A proline at the start of a short helix marks this site on leucyl/phenylalanyl-tRNA--protein transferase from Deinococcus radiodurans, and both chains of the starting antibody Fv surround it with aromatic rings. Every structure and binding effect described here is computed, not measured.

Target sequence: MLAHMPAARTFLQHPDPLTREIAEGYAGGSFLMDNGDGLRWYGVPGRALVPLTEDAGLHVARRMRRELKHFRPSVDLAFDEVIAGCRGHLPGSPERDGEWISDELVEIYQHLHTTGLAHSFEVWQGDELAGGVLGLALGGAFIAESKFHRLTNGSKAALIHLAEHLDRQGFALLDAQIQNPHLATLGVYEVTDKEYRRLLRRALALDVEL

Starting design: VH: QVQLQESGPGLVKPSQTLSLTCSFSGFSLSTEGVGVGWIRQPSGKGLEWLAYIYWDDDKSYNPSLKSRLTISKDTSKNQVSLKITSVTAADTAVYFCARDLEYDFRGWYEFDYWGQGTLVTVSS VL: DIQMTQSTSSLSASVGDRVTITCRASQGISNYLSWYQQKPGKAVKLLIYKASTLQSGVPSRFSGSGSGTDYTLTISSLQQEDFATYFCQQYYNYPWTFGQGTKLEIK

Backbone model:
Amino acid sequence: MLAHMPAARTFLQHPDPLTREIAEGYAGGSFLMDNGDGLRWYGVPGRALVPLTEDAGLHVARRMRRELKHFRPSVDLAFDEVIAGCRGHLPGSPERDGEWISDELVEIYQHLHTTGLAHSFEVWQGDELAGGVLGLALGGAFIAESKFHRLTNGSKAALIHLAEHLDRQGFALLDAQIQNPHLATLGVYEVTDKEYRRLLRRALALDVEL
Amino acid sequence: QVQLQESGPGLVKPSQTLSLTCSFSGFSLSTEGVGVGWIRQPSGKGLEWLAYIYWDDDKSYNPSLKSRLTISKDTSKNQVSLKITSVTAADTAVYFCARDLEYDFRGWYEFDYWGQGTLVTVSS
Amino acid sequence: DIQMTQSTSSLSASVGDRVTITCRASQGISNYLSWYQQKPGKAVKLLIYKASTLQSGVPSRFSGSGSGTDYTLTISSLQQEDFATYFCQQYYNYPWTFGQGTKLEIK
Repeated sequence: MLAHMPAARTFLQHPDPLTREIAEGYAGGSFLMDNGDGLRWYGVPGRALVPLTEDAGLHVARRMRRELKHFRPSVDLAFDEVIAGCRGHLPGSPERDGEWISDELVEIYQHLHTTGLAHSFEVWQGDELAGGVLGLALGGAFIAESKFHRLTNGSKAALIHLAEHLDRQGFALLDAQIQNPHLATLGVYEVTDKEYRRLLRRALALDVEL
Repeated sequence: QVQLQESGPGLVKPSQTLSLTCSFSGFSLSTEGVGVGWIRQPSGKGLEWLAYIYWDDDKSYNPSLKSRLTISKDTSKNQVSLKITSVTAADTAVYFCARDLEYDFRGWYEFDYWGQGTLVTVSS
Repeated sequence: DIQMTQSTSSLSASVGDRVTITCRASQGISNYLSWYQQKPGKAVKLLIYKASTLQSGVPSRFSGSGSGTDYTLTISSLQQEDFATYFCQQYYNYPWTFGQGTKLEIK
């Protein structure tokens, strides 16, 4: 009677129409953003993926490995603060030009958090929120939407701790969407859209939790 | 106010090492997300990126030139240096440094502030 | 690598003219495109990023448009100080690459 459903199927069949629509878009290999002319679905020919472990290619310098111990990770403790940080609206966060997270998208993320699709991953120094990652957990895929820092290396620490957490939880995929030169130094690599969709389908079949 | 300025030797002989310095003010390379890159422009030609260095000392090099390039920083002096070994006439160009800002996976600057450039000529 | 092509290397225009400069990418770049202004001996100036977002301090006569592979910089009423070389750059896929430039000359 109680069969475990993969977490992705839970959202693809979710009674809330918005949650279902967003899950379908991401399951199809698209992602949402507002690049100045409203919310649109985007796809990329080369999808950026973060290796989950050093053996898989994640580069963590010895100095950074030591620093990681000063950042304590958590899940879903400060969702609204992480969104505010990702928009440059949190006190102590750097200001951001060219924001892609519109007010409408904030409302969508907040709604998706209530239905369990959207999550925040935090790193702390003492009681201070040092940085975080905003993303979606869909089966064994985590789509990292945005990140921020308040304290130096908080954003980098959040991404590395997230990768290690996902590995421990049995996730298969950490999706950063778009490559850049700094991500490349961390071992982030690109796959074709065809290969991404294949990897995504496998990840969506996993029954794991963040 | 963000400012960058390049300095270099002006003239370098073939086979020697070209050394360039970028001095900047109005920002710090100790700030997460901040990087400085080098771009060059041969006479009458397009721009070519060379190397980046970020606040965390992570570095990226243009793959076609990687074996000849070394980028470094001195955070306390607000300086970034680039060395290009074994220069030839093809390395004659105006050399620029520029600030690069990375915020997240989709919302980041490219080169928002540039220096004025410094001409380097490789000649006997 | 993504190749950026500016099909016009030189363009002549008069003060007050409406000018368009085009840039084509070898594959889609999802609006991750910047426009730069370059004058001899001067710092390169960022004008537009994300294809259409105007950099702070840049006059409103500059605008950017386009999508996919085809992008356009427009100067709505050309001023004397706008005679320069204009470059596009994609920052969608590493490595970042530039167009070869379009020189805007006084007629």

Numbering is sequential along each chain. Beyond that proline, Pro181, the target offers a largely hydrophobic pocket to heavy-chain Phe105. Target Glu145 pairs with heavy-chain Arg106, and target Lys156 with heavy-chain Asp56 and Asp58.

## Heavy-chain 108

Provided heavy-chain W108Y is present, the binder's grip on the target is predicted to hold. Neither ring makes a lasting contact, so there is apparently little to gain or lose. The starting sequence remains the working design.

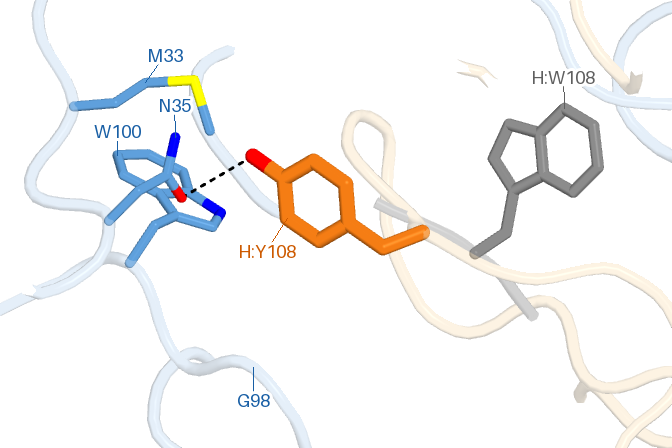
Heavy-chain W108Y, with the old binder overlaid on the new pose, shows the old side chain in gray, the new in orange, and target Met33, Asn35, Gly98 and Trp100 in blue. Throughout, dashed lines are the polar contacts of just the one model drawn; the discussion ignores those that don't recur across predictions.

## Heavy-chain 101, light-chain 50 and 93

What is modeled here is heavy-chain L101K with light-chain K50A and N93S, and it appears to impair binding. Alanine cannot keep light-chain Lys50's hydrogen bond to the target's Gly98 backbone, and neighboring light-chain Tyr49 also releases that glycine. These losses may outweigh a new hydrogen bond from light-chain Ser93 to target Glu190, while heavy-chain Lys101 only grazes target Glu95. The mutant is dropped.

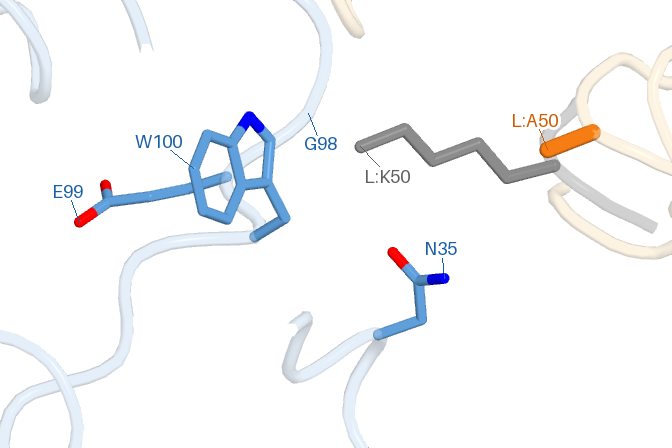
Light-chain K50A is shown with target Asn35, Gly98, Glu99 and Trp100.

## Heavy-chain 60, light-chain 53 and 93

Our model suggests that heavy-chain S60R with light-chain T53K and N93K does not affect recognition. Heavy-chain Arg60 and light-chain Lys93 stay as peripheral as their predecessors. Light-chain Lys53 reaches target Asn35 and hydrogen-bonds to the Gly98 backbone, but light-chain Lys50 loses its own bond there, suggesting an even exchange. None is kept.

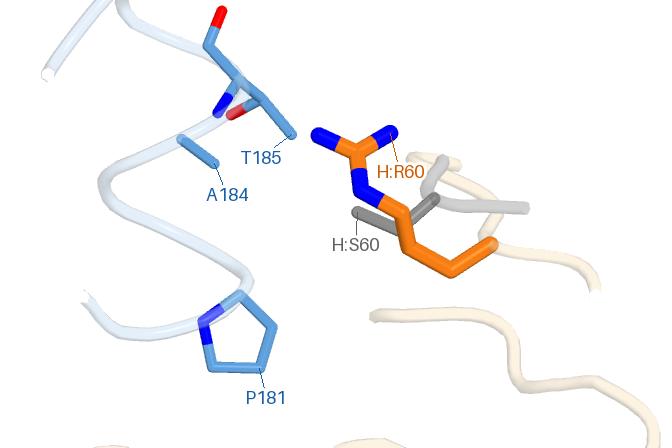
Heavy-chain S60R is shown with target Pro181, Ala184 and Thr185.

## Heavy-chain 35 and 110

With heavy-chain G35Y and E110K present, binding is expected to hold steady. The tyrosine finds no partner, whereas the lysine forms a salt bridge with target Asp97. Light-chain Tyr49 and Lys50 lose their bonds to the adjacent target Gly98, perhaps cancelling the gain. The working design is unchanged.

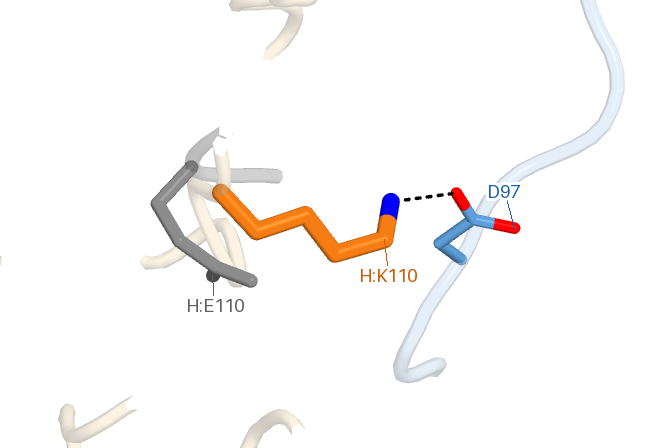
Heavy-chain E110K is shown with target Asp97.

## Light-chain 53 and 94

The modeled mutations are light-chain T53K and Y94W, and they appear to enhance binding. Where threonine made no stable contact, lysine forms a salt bridge with target Glu99 and a hydrogen bond to the Asn35 backbone. Tryptophan's broader ring extends the tyrosine's contact with target Pro181 to Gln179. Since T53K also occurs in an earlier neutral mutant, the lysine does not guarantee a gain. Both mutations enter the working design.

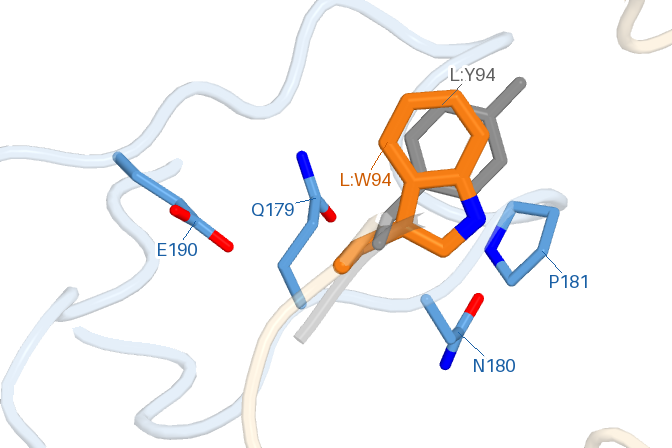
Light-chain Y94W is shown with target Gln179, Asn180, Pro181 and Glu190.

## Light-chain 50, 93 and 94

Our model suggests that light-chain K50A, N93K and W94Y together hinder recognition. Each removes something: the alanine a hydrogen bond to target Asn35, the lysine one to target Glu190, and the tyrosine the contact with target Gln179. Despite its complementary charge, the new lysine forms no salt bridge. Heavy-chain gains at target Arg96 apparently cannot compensate, and the mutant is discarded.

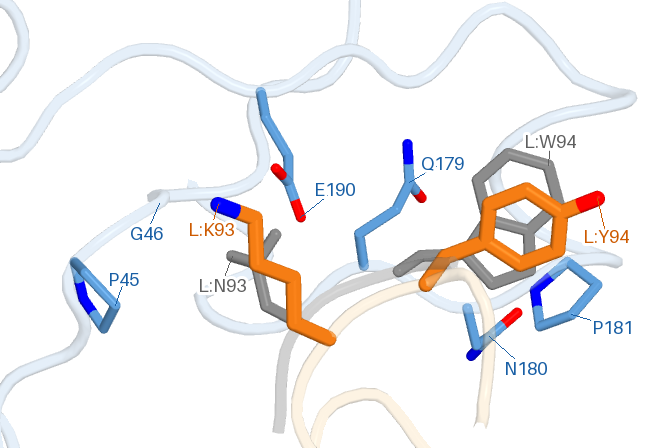
Light-chain W94Y and N93K are shown with target Pro45, Gln179, Pro181 and Glu190.

## Heavy-chain 31, light-chain 53 and 94

Provided heavy-chain T31K and light-chain K53T and W94Y are present, the predicted hold will probably loosen. The two reversions surrender the salt bridge to target Glu99 and the contact with Gln179, while the heavy-chain lysine merely brushes target Thr152. This tentatively supports the earlier light-chain pair without separating its members. The working design stands.

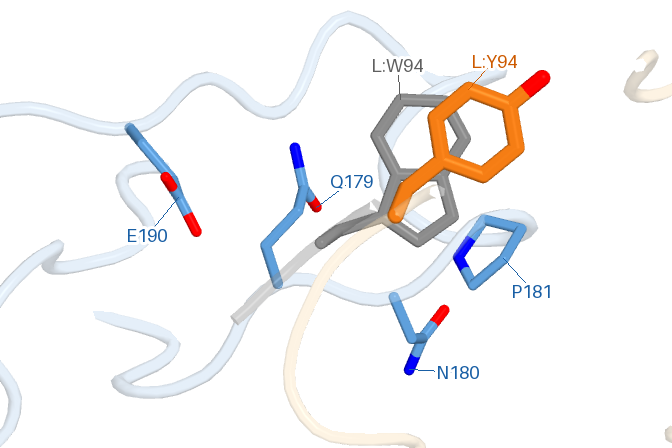
Light-chain W94Y is shown with target Gln179, Asn180, Pro181 and Glu190.

## Heavy-chain 58 and 110

What is modeled in this case is heavy-chain D58E with E110D, and it appears to enhance binding greatly. One methylene longer, heavy-chain Glu58 keeps the salt bridge to target Lys156 and trades a hydrogen bond with Thr185 for one with His59. The shortened heavy-chain 110 releases target Arg96, which pairs with heavy-chain Asp104 instead, and heavy-chain Trp108 bonds to the target's Asp97 backbone. Either the added reach or this rearrangement could be responsible, and both mutations are carried forward.

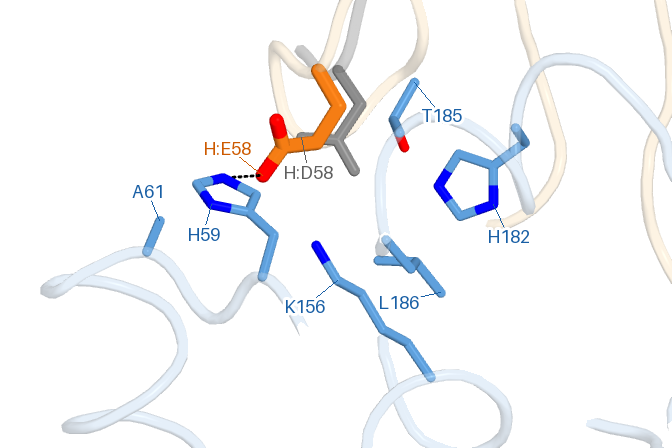
Heavy-chain D58E is shown with target His59, Lys156, His182 and Thr185.

## Heavy-chain 108 and 109

Our model suggests that heavy-chain W108Y with Y109P leaves recognition much as it is. The tryptophan now lies along target residues 97 to 99, and its replacement still engages that loop at Arg96 and Asp97. Proline gives up a hydrogen bond to target Asp97 but rests against Arg96. Heavy-chain Glu58 and Asp104 lose their salt bridges without evident net cost. Neither mutation is retained.

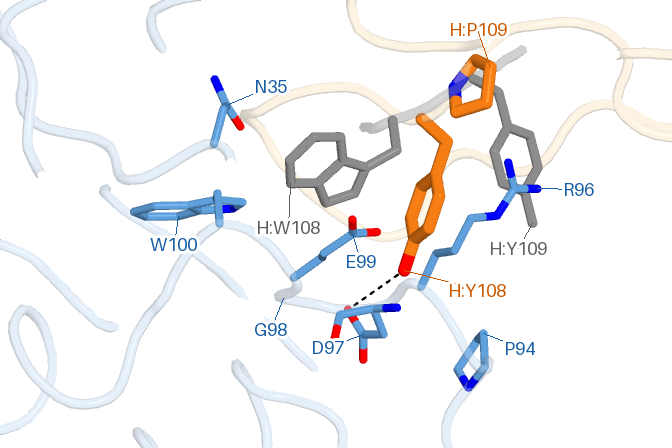
Heavy-chain W108Y and Y109P are shown with target Arg96, Asp97, Gly98 and Glu99.

## Light-chain 50 and 92

With light-chain K50S and Y92M present, the binder's hold is predicted to loosen. Serine seems too short to maintain the hydrogen bond to target Asn35. Methionine still covers target Val44 and Pro45 but loses the tyrosine's bond to the Gly43 backbone. Heavy-chain salt bridges to target Lys156 and Arg96 also lapse, so the cause may be distributed. The mutant is set aside.

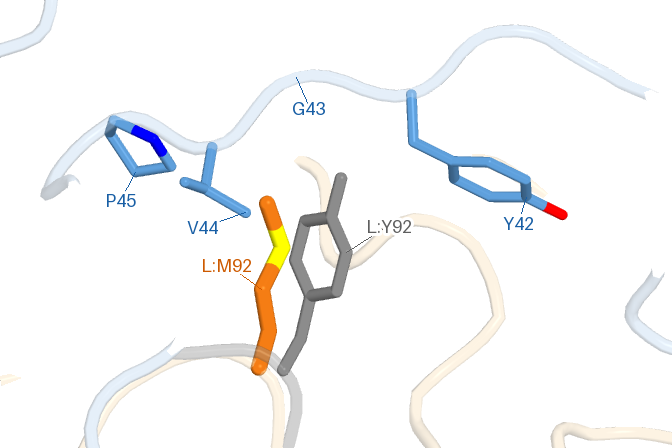
Light-chain Y92M is shown with target Tyr42, Gly43, Val44 and Pro45.

## Heavy-chain 100, light-chain 96

Heavy-chain D100Y is modeled with light-chain W96Y, and the pair appears to leave binding unaffected. The heavy-chain tyrosine settles against target Pro181, which the aspartate only skimmed. The smaller light-chain ring keeps that proline but loses target Asn180, plausibly balancing the gain. Neither is adopted.

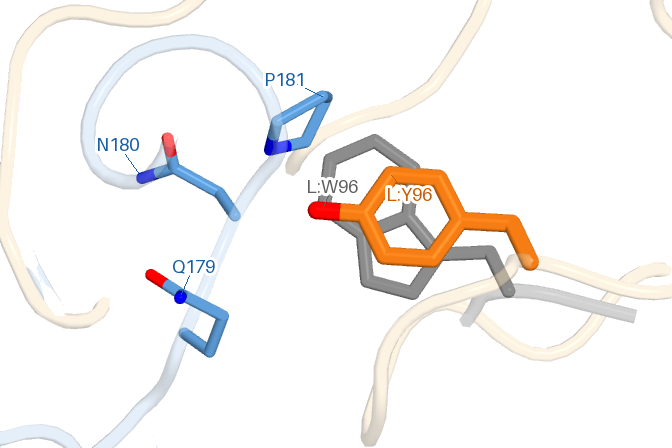
Light-chain W96Y is shown with target Gln179, Asn180 and Pro181.

## Heavy-chain 56 and 109

Our model suggests that heavy-chain D56E with Y109P enhances recognition. Glutamate preserves the salt bridge to target Lys156 and the hydrogen bond to His182, and its longer chain now lies against the lysine. Heavy-chain Tyr54 gains a bond to the target's His182 backbone. Proline forfeits the contact with target Asp97, making glutamate the likelier contributor, although neither is tested alone. Both join the working design.

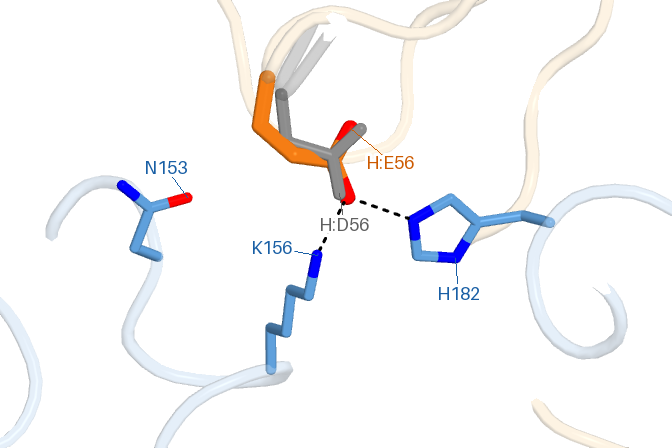
Heavy-chain D56E is shown with target Asn153, Lys156 and His182.

## Heavy-chain 110, light-chain 93 and 96

Provided heavy-chain D110E and light-chain N93K and W96Y are present, predicted binding will hold. Neither acid engages the target. The lysine exchanges asparagine's contacts at target Pro45 and Gly46 for a salt bridge with Glu190, and the tyrosine adds a bond to the target's Gln179 backbone. The contacts do not explain the absence of a gain, and the working design stays.

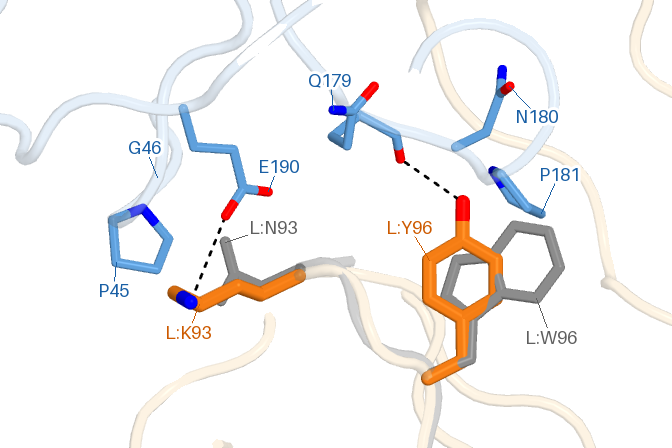
Light-chain W96Y and N93K are shown with target Pro45, Gly46, Gln179, Pro181 and Glu190.

## Heavy-chain 60 and 108

The modeled pair is heavy-chain S60K and W108N, which appears to leave binding unchanged. Lysine lies against target Pro181 and Ala184, which serine scarcely reached, while asparagine loses the tryptophan's close fit to target Arg96 and Asp97. The effects may offset each other, and neither mutation is kept.

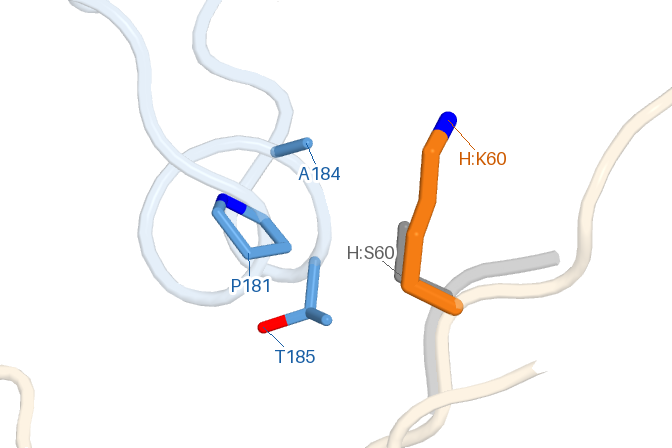
Heavy-chain S60K is shown with target Pro181, Ala184 and Thr185.

## The resulting interface

The best design carries heavy-chain D56E, D58E, Y109P and E110D with light-chain T53K and Y94W. It is predicted to bind far better than the start, through a confidently modeled interface.

Final design: VH: QVQLQESGPGLVKPSQTLSLTCSFSGFSLSTEGVGVGWIRQPSGKGLEWLAYIYWEDEKSYNPSLKSRLTISKDTSKNQVSLKITSVTAADTAVYFCARDLEYDFRGWPDFDYWGQGTLVTVSS VL: DIQMTQSTSSLSASVGDRVTITCRASQGISNYLSWYQQKPGKAVKLLIYKASKLQSGVPSRFSGSGSGTDYTLTISSLQQEDFATYFCQQYYNWPWTFGQGTKLEIK

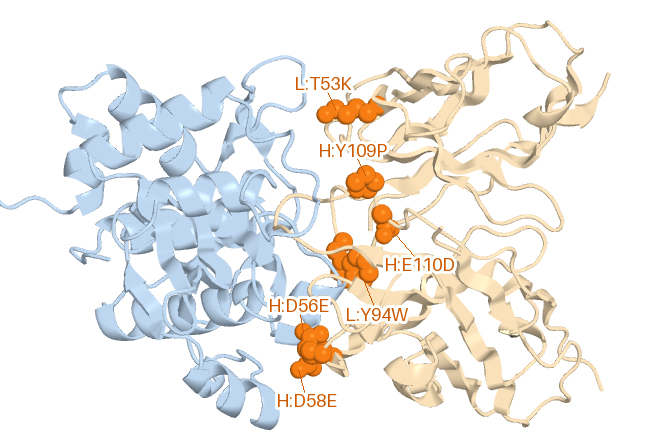
The final complex shows the target in pale blue and the binder in pale orange, with side chains that differ from the start as orange spheres.

The predicted interface rests on heavy-chain residues that are never varied. Phe105 fills the pocket lined by target Ala144, Leu159, Ala176 and Leu183. Heavy-chain Arg106 and Asp104 complement target Glu145 and Arg96, and heavy-chain Glu32 hydrogen-bonds to the target backbone from Asn153 to Lys156.

Around this core, the predictions favor long acids at heavy-chain 56 and 58, facing target Lys156, and aromatic rings around target Pro181, including tryptophan at light-chain 94. Each favored mutation arrives with a partner, so individual credit is inferred, although light-chain Lys53 and heavy-chain Pro109 and Asp110 make no lasting contact in the final complex. Heavy-chain 60 and 108 and light-chain 96 appear to tolerate the substitutions tried.

The predictions disfavor shortening light-chain Lys50, which bonds to target Asn35: every mutant that does so fares worse, though always alongside other changes. More tentatively, they favor keeping light-chain Tyr92 against target Gly43 to Pro45. They give little reason to add a peripheral salt bridge at the expense of existing hydrogen bonds.